The starting design is a nanobody (VHH) modelled against an antibiotic biosynthesis monooxygenase from Zooshikella. It sits with CDR3 along a target loop, while CDR1, CDR2 and part of the framework cover the neighbouring helical surface. All structures and changes in binding described here come from computation, and none has been measured at the bench.

Target sequence: MMIKVIVSRQLSEGVEPNYEILLKEALQTVVIASGFISAESLVDVNDANHRLLISHWTDIQSWQKWLYSEARKNLVGQIRPMLCYEEEVKIYIHSEQHLGLVSVTPHR

Starting nanobody: QVQLQESGGGLVQAGGSLRLSCAASGRLSDVAFMGWFRKAPGKEREFVAAIDLDDDNTYYADSVKGRFAFSRDNAKNTVYLQMNSLKPEDTAVYYCVATRIVKGRSRPNRFNDYWGQGTQVTVSS

Predicted structure:
Amino acid sequence: MMIKVIVSRQLSEGVEPNYEILLKEALQTVVIASGFISAESLVDVNDANHRLLISHWTDIQSWQKWLYSEARKNLVGQIRPMLCYEEEVKIYIHSEQHLGLVSVTPHR
Amino acid sequence: QVQLQESGGGLVQAGGSLRLSCAASGRLSDVAFMGWFRKAPGKEREFVAAIDLDDDNTYYADSVKGRFAFSRDNAKNTVYLQMNSLKPEDTAVYYCVATRIVKGRSRPNRFNDYWGQGTQVTVSS
């Protein structure tokens, strides 16, 4: 079942150019990961150091394989010193998929 | 608290080398990273290098990769930055930074940074 994964990061001052390089490398690496569909990188308009990476995967197993891969571990290891706190990872499915699994159906 | 004492800065000609040292003292039990940032006149502070103290993996800004090398004393309270092939663009005040991981009620865990006083590196052409 397709999932969206949202990674939220708060960058320290002075790391933005270095982070951009690492992020580009990470995206070039993840595009060949099994089950990867797409990603987009977003910047908070009110805080240029608040970053979101939204990725789409064919299933949670494919995301977990990437999440625990040596490739991701090495890239995140390079990113962690540039953060104000640990990155936050949230996993979502489409609300229609959730409603289809739950007995409550919205009226039109 | 964590206290940091940098040394090893100075004046050097382009192409030369310097070795920066940073001695750490105080509350070190939860320090997860040590690293270097630099501040040049008219520029924002920028990341230079870091070491993860759990596994000794090192990380570098693209502008210094292949020229700078991070290492740690076996006594584990001192880190070094070997700076080779120095360029005038490397001229800056270099700050040692130690990062403690703080577990709290909030998610995610916070990183508290402690900074040294800085050491001047000047690279003449």

Numbering runs sequentially along each chain, without an antibody scheme. In the binder's CDR3, Phe111 lies against target Leu83, Cys84, Tyr85 and Glu86, and Pro108 rests on target Tyr85 and Glu86. Main-chain hydrogen bonds join binder Phe111 to target Cys84 and binder Asn109 to target Glu86. Elsewhere on the binder, Phe33 meets target Arg80, Tyr59 covers target Gly77 and Gln78, and framework residues Phe37 and Phe47 touch target Val15 and Met82, respectively. All mutations are in the binder, and each candidate is compared with its parent, the best design up to that point.

The first candidate is Phe33→Ala, which removes the CDR1 ring lying against target Arg80. Predicted affinity is about the same, so the parent stays. Alanine still touches Arg80, but the nanobody shifts: among other changes, binder Asp52 reaches that arginine and binder Asn109 loses its main-chain bond to target Glu86. The ring seems dispensable, perhaps because the new contacts offset the lost ones.

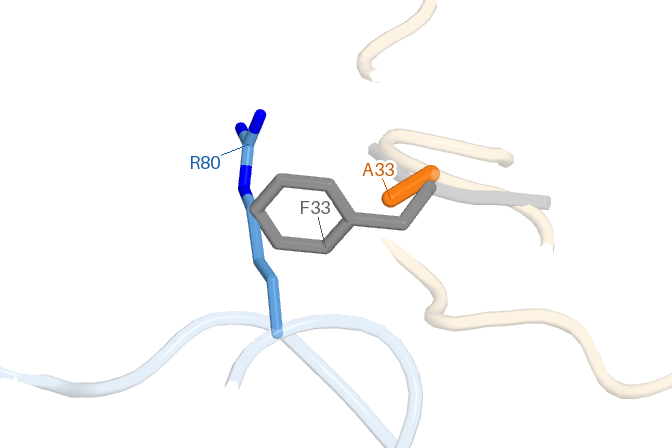
Phe33→Ala beside target Arg80, with the old binder laid onto the new pose, the old side chain gray, the new one orange and the target blue. Each close-up shows one of several predicted models, with close polar atoms joined by dashes; the text counts only contacts that most of the models share.

Pro108→Phe/Phe111→Lys changes two CDR3 residues that rest on target Tyr85 and Glu86. This is expected to be a far weaker binder, and no reliable pose emerges. A bulky ring replacing proline and a charge replacing a packed aromatic could each disturb the loop.

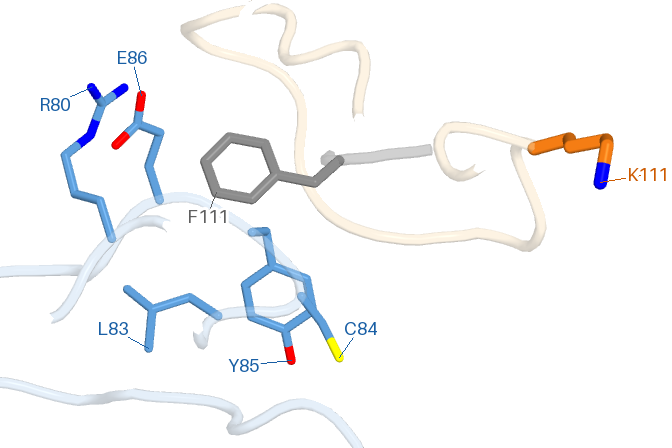
Phe111→Lys laid onto the parent's pose, with target Arg80 and Leu83 to Glu86.

Pro108→His/Asn109→Ser replaces neighbours that both touch target Glu86. Predicted affinity is much lower, and the nanobody cannot be placed with confidence. Serine could in principle make the same main-chain bond as asparagine, so a change in loop shape is a plausible cause.

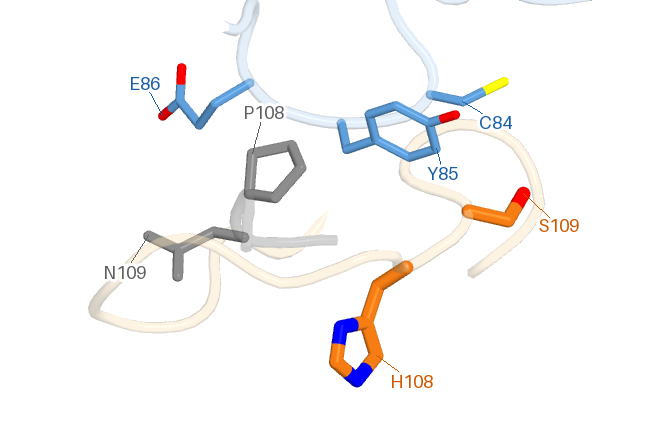
Pro108→His/Asn109→Ser laid onto the parent's pose, near target Cys84, Tyr85 and Glu86.

Next, Phe33→Lys/Phe111→Ile exchanges the rings facing target Arg80 and the target's Leu83 to Glu86 loop. The pair is expected to hurt badly and leaves the pose uncertain. Lysine may be repelled by the arginine, and branched isoleucine may fit poorly where a flat ring lies.

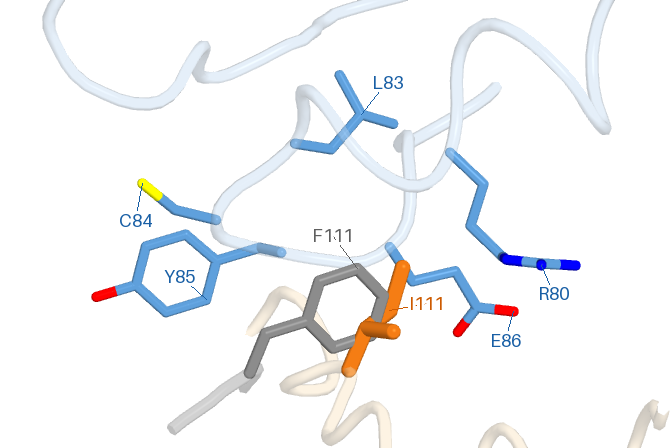
Phe111→Ile with target Arg80 and Leu83 to Glu86.

Pro108→Leu/Phe111→Val keeps both side chains hydrophobic where they meet the target loop around Tyr85. Predicted affinity falls sharply, with no dependable pose. Greasiness alone is apparently insufficient here, and shape probably matters at one or both sites.

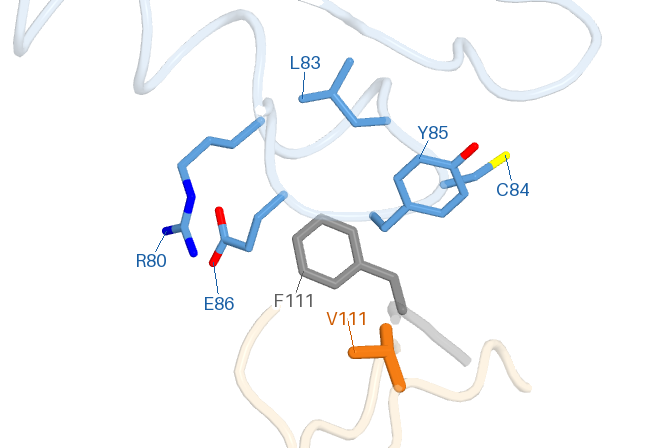
Phe111→Val overlaid on the parent's pose, beside target Arg80 and Leu83 to Glu86.

Pro108→Trp changes only the proline on target Tyr85 and Glu86. A far weaker binder is expected, and its placement is unresolved. A substitution here can therefore do the damage even with binder Phe111 intact. Proline restricts the backbone and may hold CDR3 in shape for its hydrogen bonds, although tryptophan could also simply be too large.

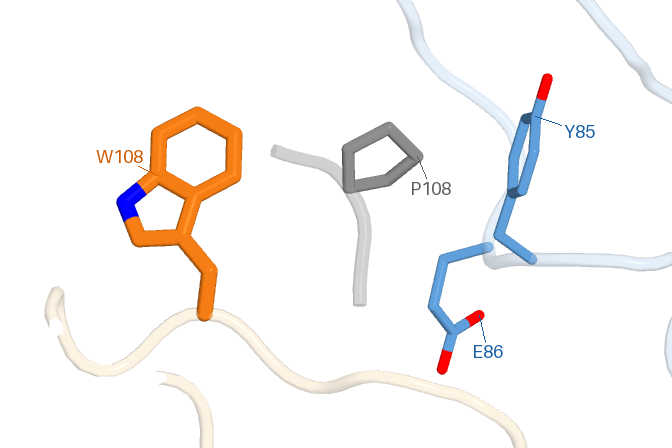
Pro108→Trp laid onto the parent's pose, next to target Tyr85 and Glu86.

In CDR2, Tyr59→His puts a smaller ring over target Gly77 and Gln78. Predicted affinity is essentially unchanged, and the mutation is not kept. Histidine holds on to Gly77 but not Gln78, and binder Phe47 loses target Met82. Glycine has no side chain, so it may offer a flat patch that either ring can cover.

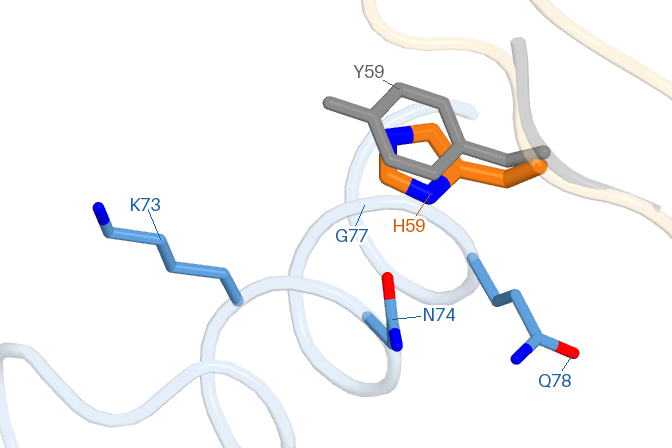
Tyr59→His with target Lys73, Asn74, Gly77 and Gln78, the old binder laid onto the new pose.

Tyr59→Phe/Phe111→Gly takes the hydroxyl off the ring on target Gly77 and deletes the side chain lying along target Leu83 to Glu86. Predicted affinity is far lower, without a trustworthy pose. Glycine is the likelier culprit, since it removes packing and loosens the backbone, but the two mutations are not separated.

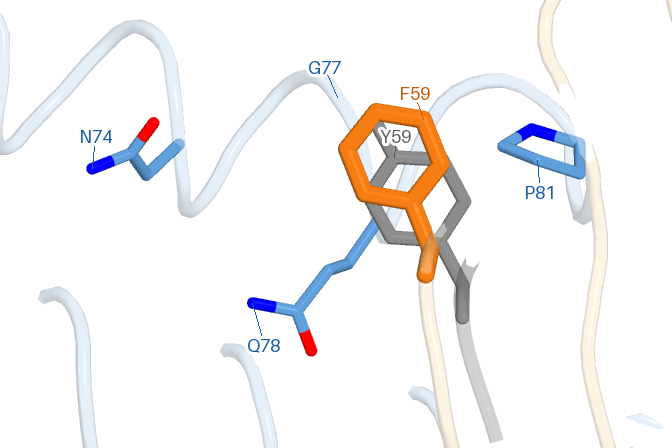
Tyr59→Phe with target Asn74, Gly77, Gln78 and Pro81.

Arg110→Gln alters a CDR3 residue that only grazes target Cys84 and Tyr85. It is expected to hurt, and the pose becomes uncertain. Such faint contacts do not explain the loss, though the arginine might support the loop or supply useful charge.

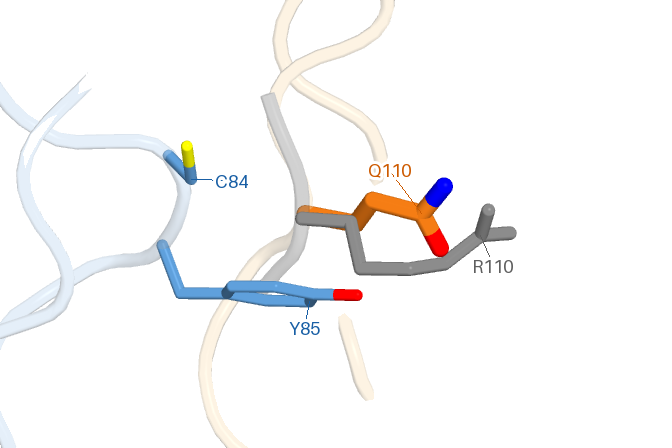
Arg110→Gln near target Cys84 and Tyr85.

Tyr59→Gln/Pro108→Phe changes the ring on target Gly77 and Gln78 together with the proline on target Tyr85 and Glu86. The candidate is expected to bind much more weakly and has no well-defined pose. That fits the earlier proline replacements, although losing the CDR2 ring may contribute.

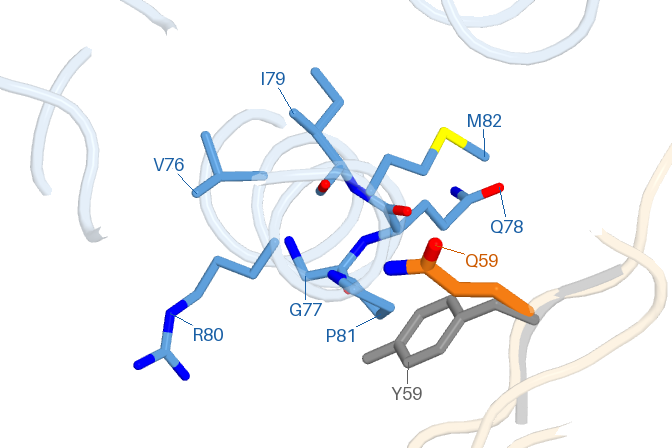
Tyr59→Gln laid onto the parent's pose, with target Val76 through Met82.

Phe33→Ile/Asn57→Asp replaces the ring on target Arg80 and a CDR2 asparagine with no steady partner. Predicted affinity is much higher, and this becomes the parent. Binder Ile33 still lies against Arg80, while binder Asp57 forms a salt bridge with target Lys73. Binder Tyr59 lets go of target Gln78. The new charge pair is an appealing explanation, but isoleucine may also suit the arginine's aliphatic stem, so the credit belongs to the pair.

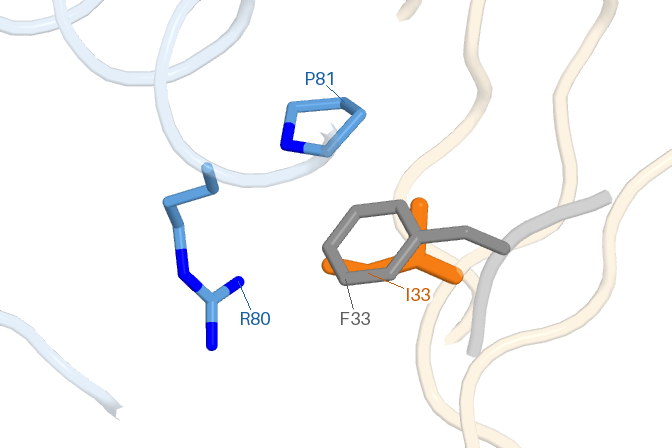
Phe33→Ile beside target Arg80 and Pro81.

Asp55→Ala/Tyr59→Asp moves a negative charge within CDR2. In the new parent, binder Asp55 also forms a salt bridge with target Lys73, and Tyr59 rests on target Asn74 and Gly77. The change is expected to hurt greatly, and no convincing pose is found. It probably sacrifices both a charge pair and ring packing, which an aspartate at the new site cannot repay.

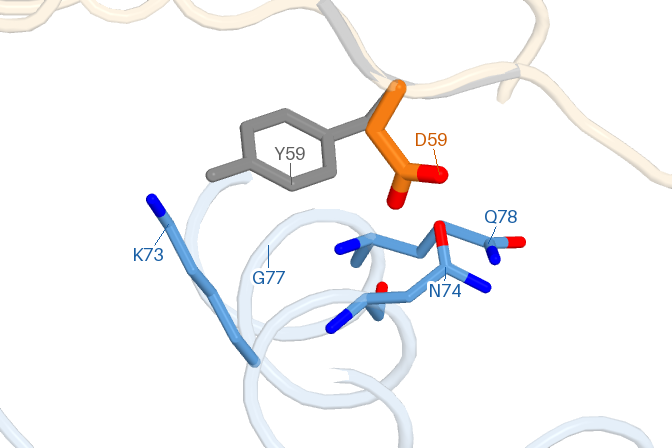
Tyr59→Asp overlaid on the parent's pose, with target Lys73, Asn74, Gly77 and Gln78.

Tyr59→Glu/Phe111→Met puts flexible chains in place of the rings on target Asn74 and Gly77 and on target Leu83 to Glu86. Predicted affinity drops a long way, and the binding arrangement is unclear. Methionine may lack the flat face the loop favors, while glutamate may be a poor cover for the helix.

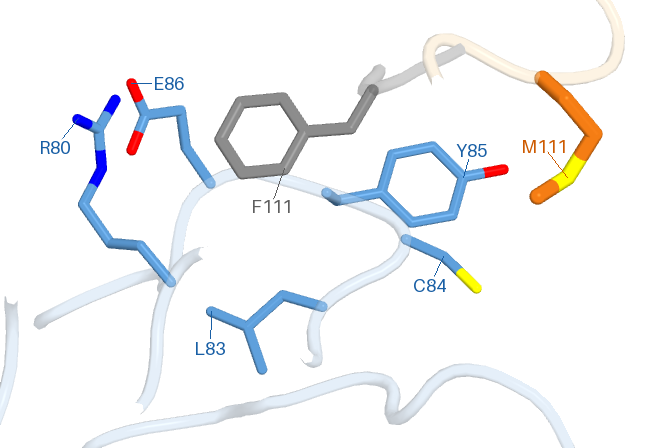
Phe111→Met laid onto the parent's pose, with target Arg80 and Leu83 to Glu86.

Asp113→His changes a CDR3 residue that lightly brushes target Ser12, Pro81 and Leu83. It is expected to help and is carried forward. Histidine settles against Pro81 and hydrogen-bonds to the Leu83 backbone. Binder Phe37 also gains contact with target Met82, and binder Phe111 with target Arg80. Unlike a charged aspartate, histidine can donate a hydrogen bond to a backbone carbonyl and offer a ring for packing, which likely explains the gain.

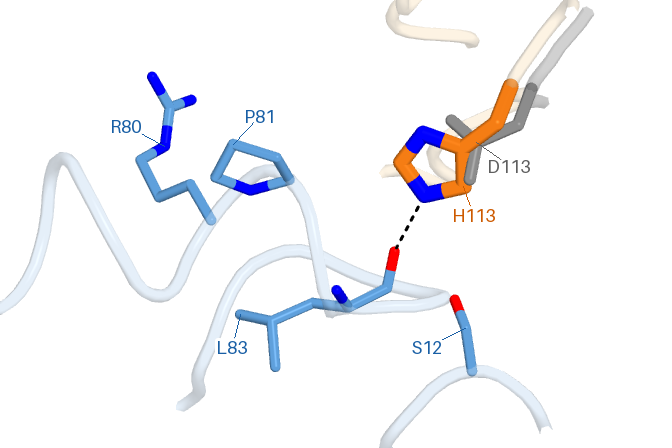
Asp113→His among target Ser12, Arg80, Pro81 and Leu83.

Thr58→Ile/Thr99→Val replaces threonines in CDR2 and CDR3, neither in steady contact with the target. The result is expected to be a stronger binder and becomes the parent. The new residues make no steady contact either. However, binder Ile33 gains target Pro81 as binder His113 loses its packing there, and framework Arg45 makes a main-chain bond to target Gly14. The effect looks indirect, perhaps because these more hydrophobic, still β-branched residues adjust how the loops sit.

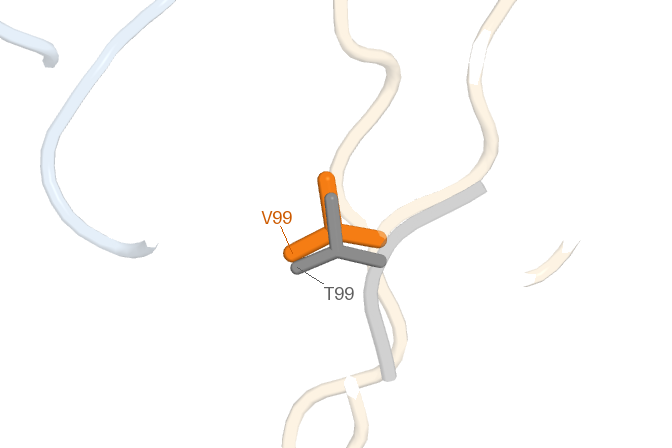
Thr99→Val, with no target residue close enough to draw.

Arg110→Val/Phe111→Glu changes the arginine now resting on target Tyr85 and the ring touching target Arg80 and Leu83 to Glu86. Predicted affinity is far lower. Neither new residue holds a contact, binder Pro108 loses target Glu86 and Glu88, and the bond to target Gly14 disappears. Binder Ile101 instead meets target Arg80, Tyr85 and Glu86. Lost packing and a new negative charge near Glu86 plausibly drive this rearrangement.

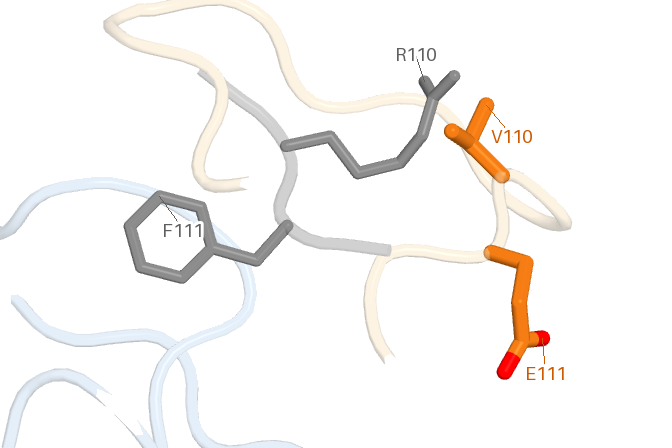
Arg110→Val/Phe111→Glu, with the old binder laid onto the new pose and no target residue near enough to draw.

Phe111→Tyr adds a hydroxyl to that same ring between target Arg80 and the Leu83 to Glu86 loop. Predicted affinity holds level, so the parent keeps phenylalanine. Tyrosine preserves the loop packing and the main-chain bond to target Cys84, and it hydrogen-bonds to Arg80. Binder Asn109 also gains a bond to target Glu86. The ring appears to do the work, while the extra bonds may merely replace ones made with water.

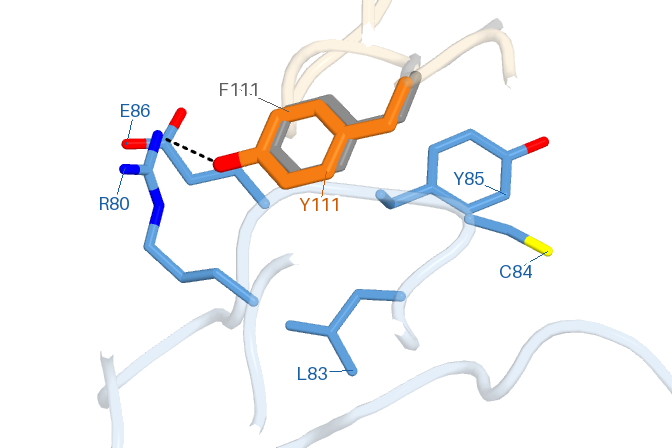
Phe111→Tyr with target Arg80 and Leu83 to Glu86.

Ile33→Phe/Asp55→Pro restores the original ring where isoleucine touches target Arg80 and Pro81, and replaces an aspartate that now only skims target Lys73. A weaker binder is expected. The phenylalanine reaches only Arg80, and the proline has no steady partner. Binder Phe47 loses target Pro81, and binder Phe111 loses target Arg80. The ring may fit less snugly, or proline may distort CDR2 while removing a helpful charge.

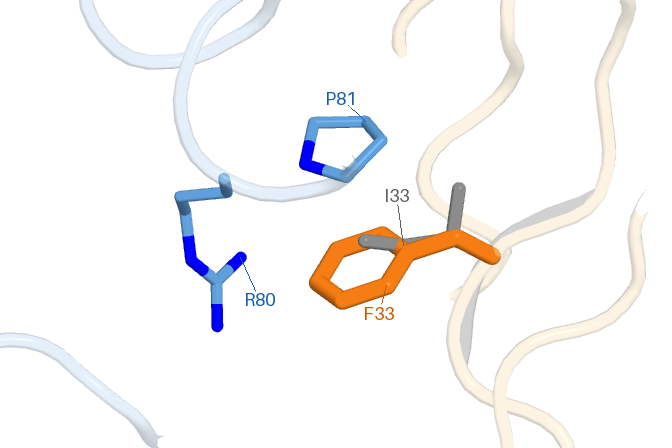
Ile33→Phe beside target Arg80 and Pro81.

Arg107→Lys swaps one positive side chain for another at a CDR3 position with no stable target contact. Predicted affinity barely moves, and the parent is retained. Lysine finds no steady partner either, consistent with a conservative change away from the contact surface.

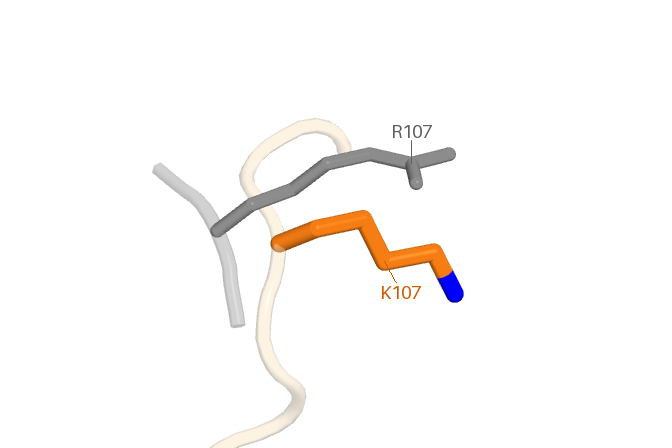
Arg107→Lys, with no target residue within drawing range.

The best design overall carries Phe33→Ile/Asn57→Asp/Thr58→Ile/Thr99→Val/Asp113→His. Its predicted affinity is much higher than that of the start, and its interface is modelled with confidence.

Final nanobody: QVQLQESGGGLVQAGGSLRLSCAASGRLSDVAIMGWFRKAPGKEREFVAAIDLDDDDIYYADSVKGRFAFSRDNAKNTVYLQMNSLKPEDTAVYYCVAVRIVKGRSRPNRFNHYWGQGTQVTVSS

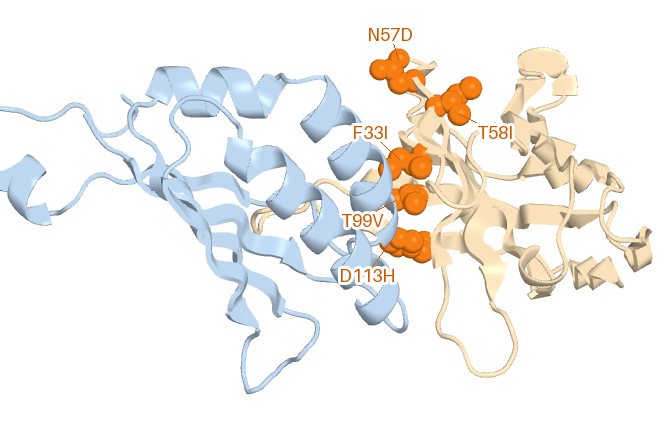
The whole final complex, with the target pale blue, the binder pale orange and side chains that differ from the start as orange spheres.

Against this target, the predictions favor a CDR3 that pairs its backbone with target Cys84 and Glu86, with proline at binder position 108 and phenylalanine or tyrosine at 111. Arginine is preferred to glutamine at 110, beside target Tyr85. Histidine is preferred to aspartate at 113, where in the final model it hydrogen-bonds to the backbone of target Pro81.

On the helical surface, they favor isoleucine at binder position 33 against target Arg80 and Pro81, together with acidic partners for the target's positive charges: binder Asp57 for Lys73 and binder Asp52 for Arg80. A ring at binder position 59, tyrosine or histidine, suits target Gly77. Binder Ile58 and Val99 are favored as a pair despite making no steady contact. The framework takes part too, with Phe37 and Phe47 around target Pro81 and Arg45 bonded to target Gly14.

The predictions argue against replacing binder Pro108, putting a non-aromatic residue at 111, or trading the ring at 59 for an acid or amide. The evidence at 111 and 59 comes from double mutants, so it says less about either position alone, but every such candidate has much lower predicted affinity.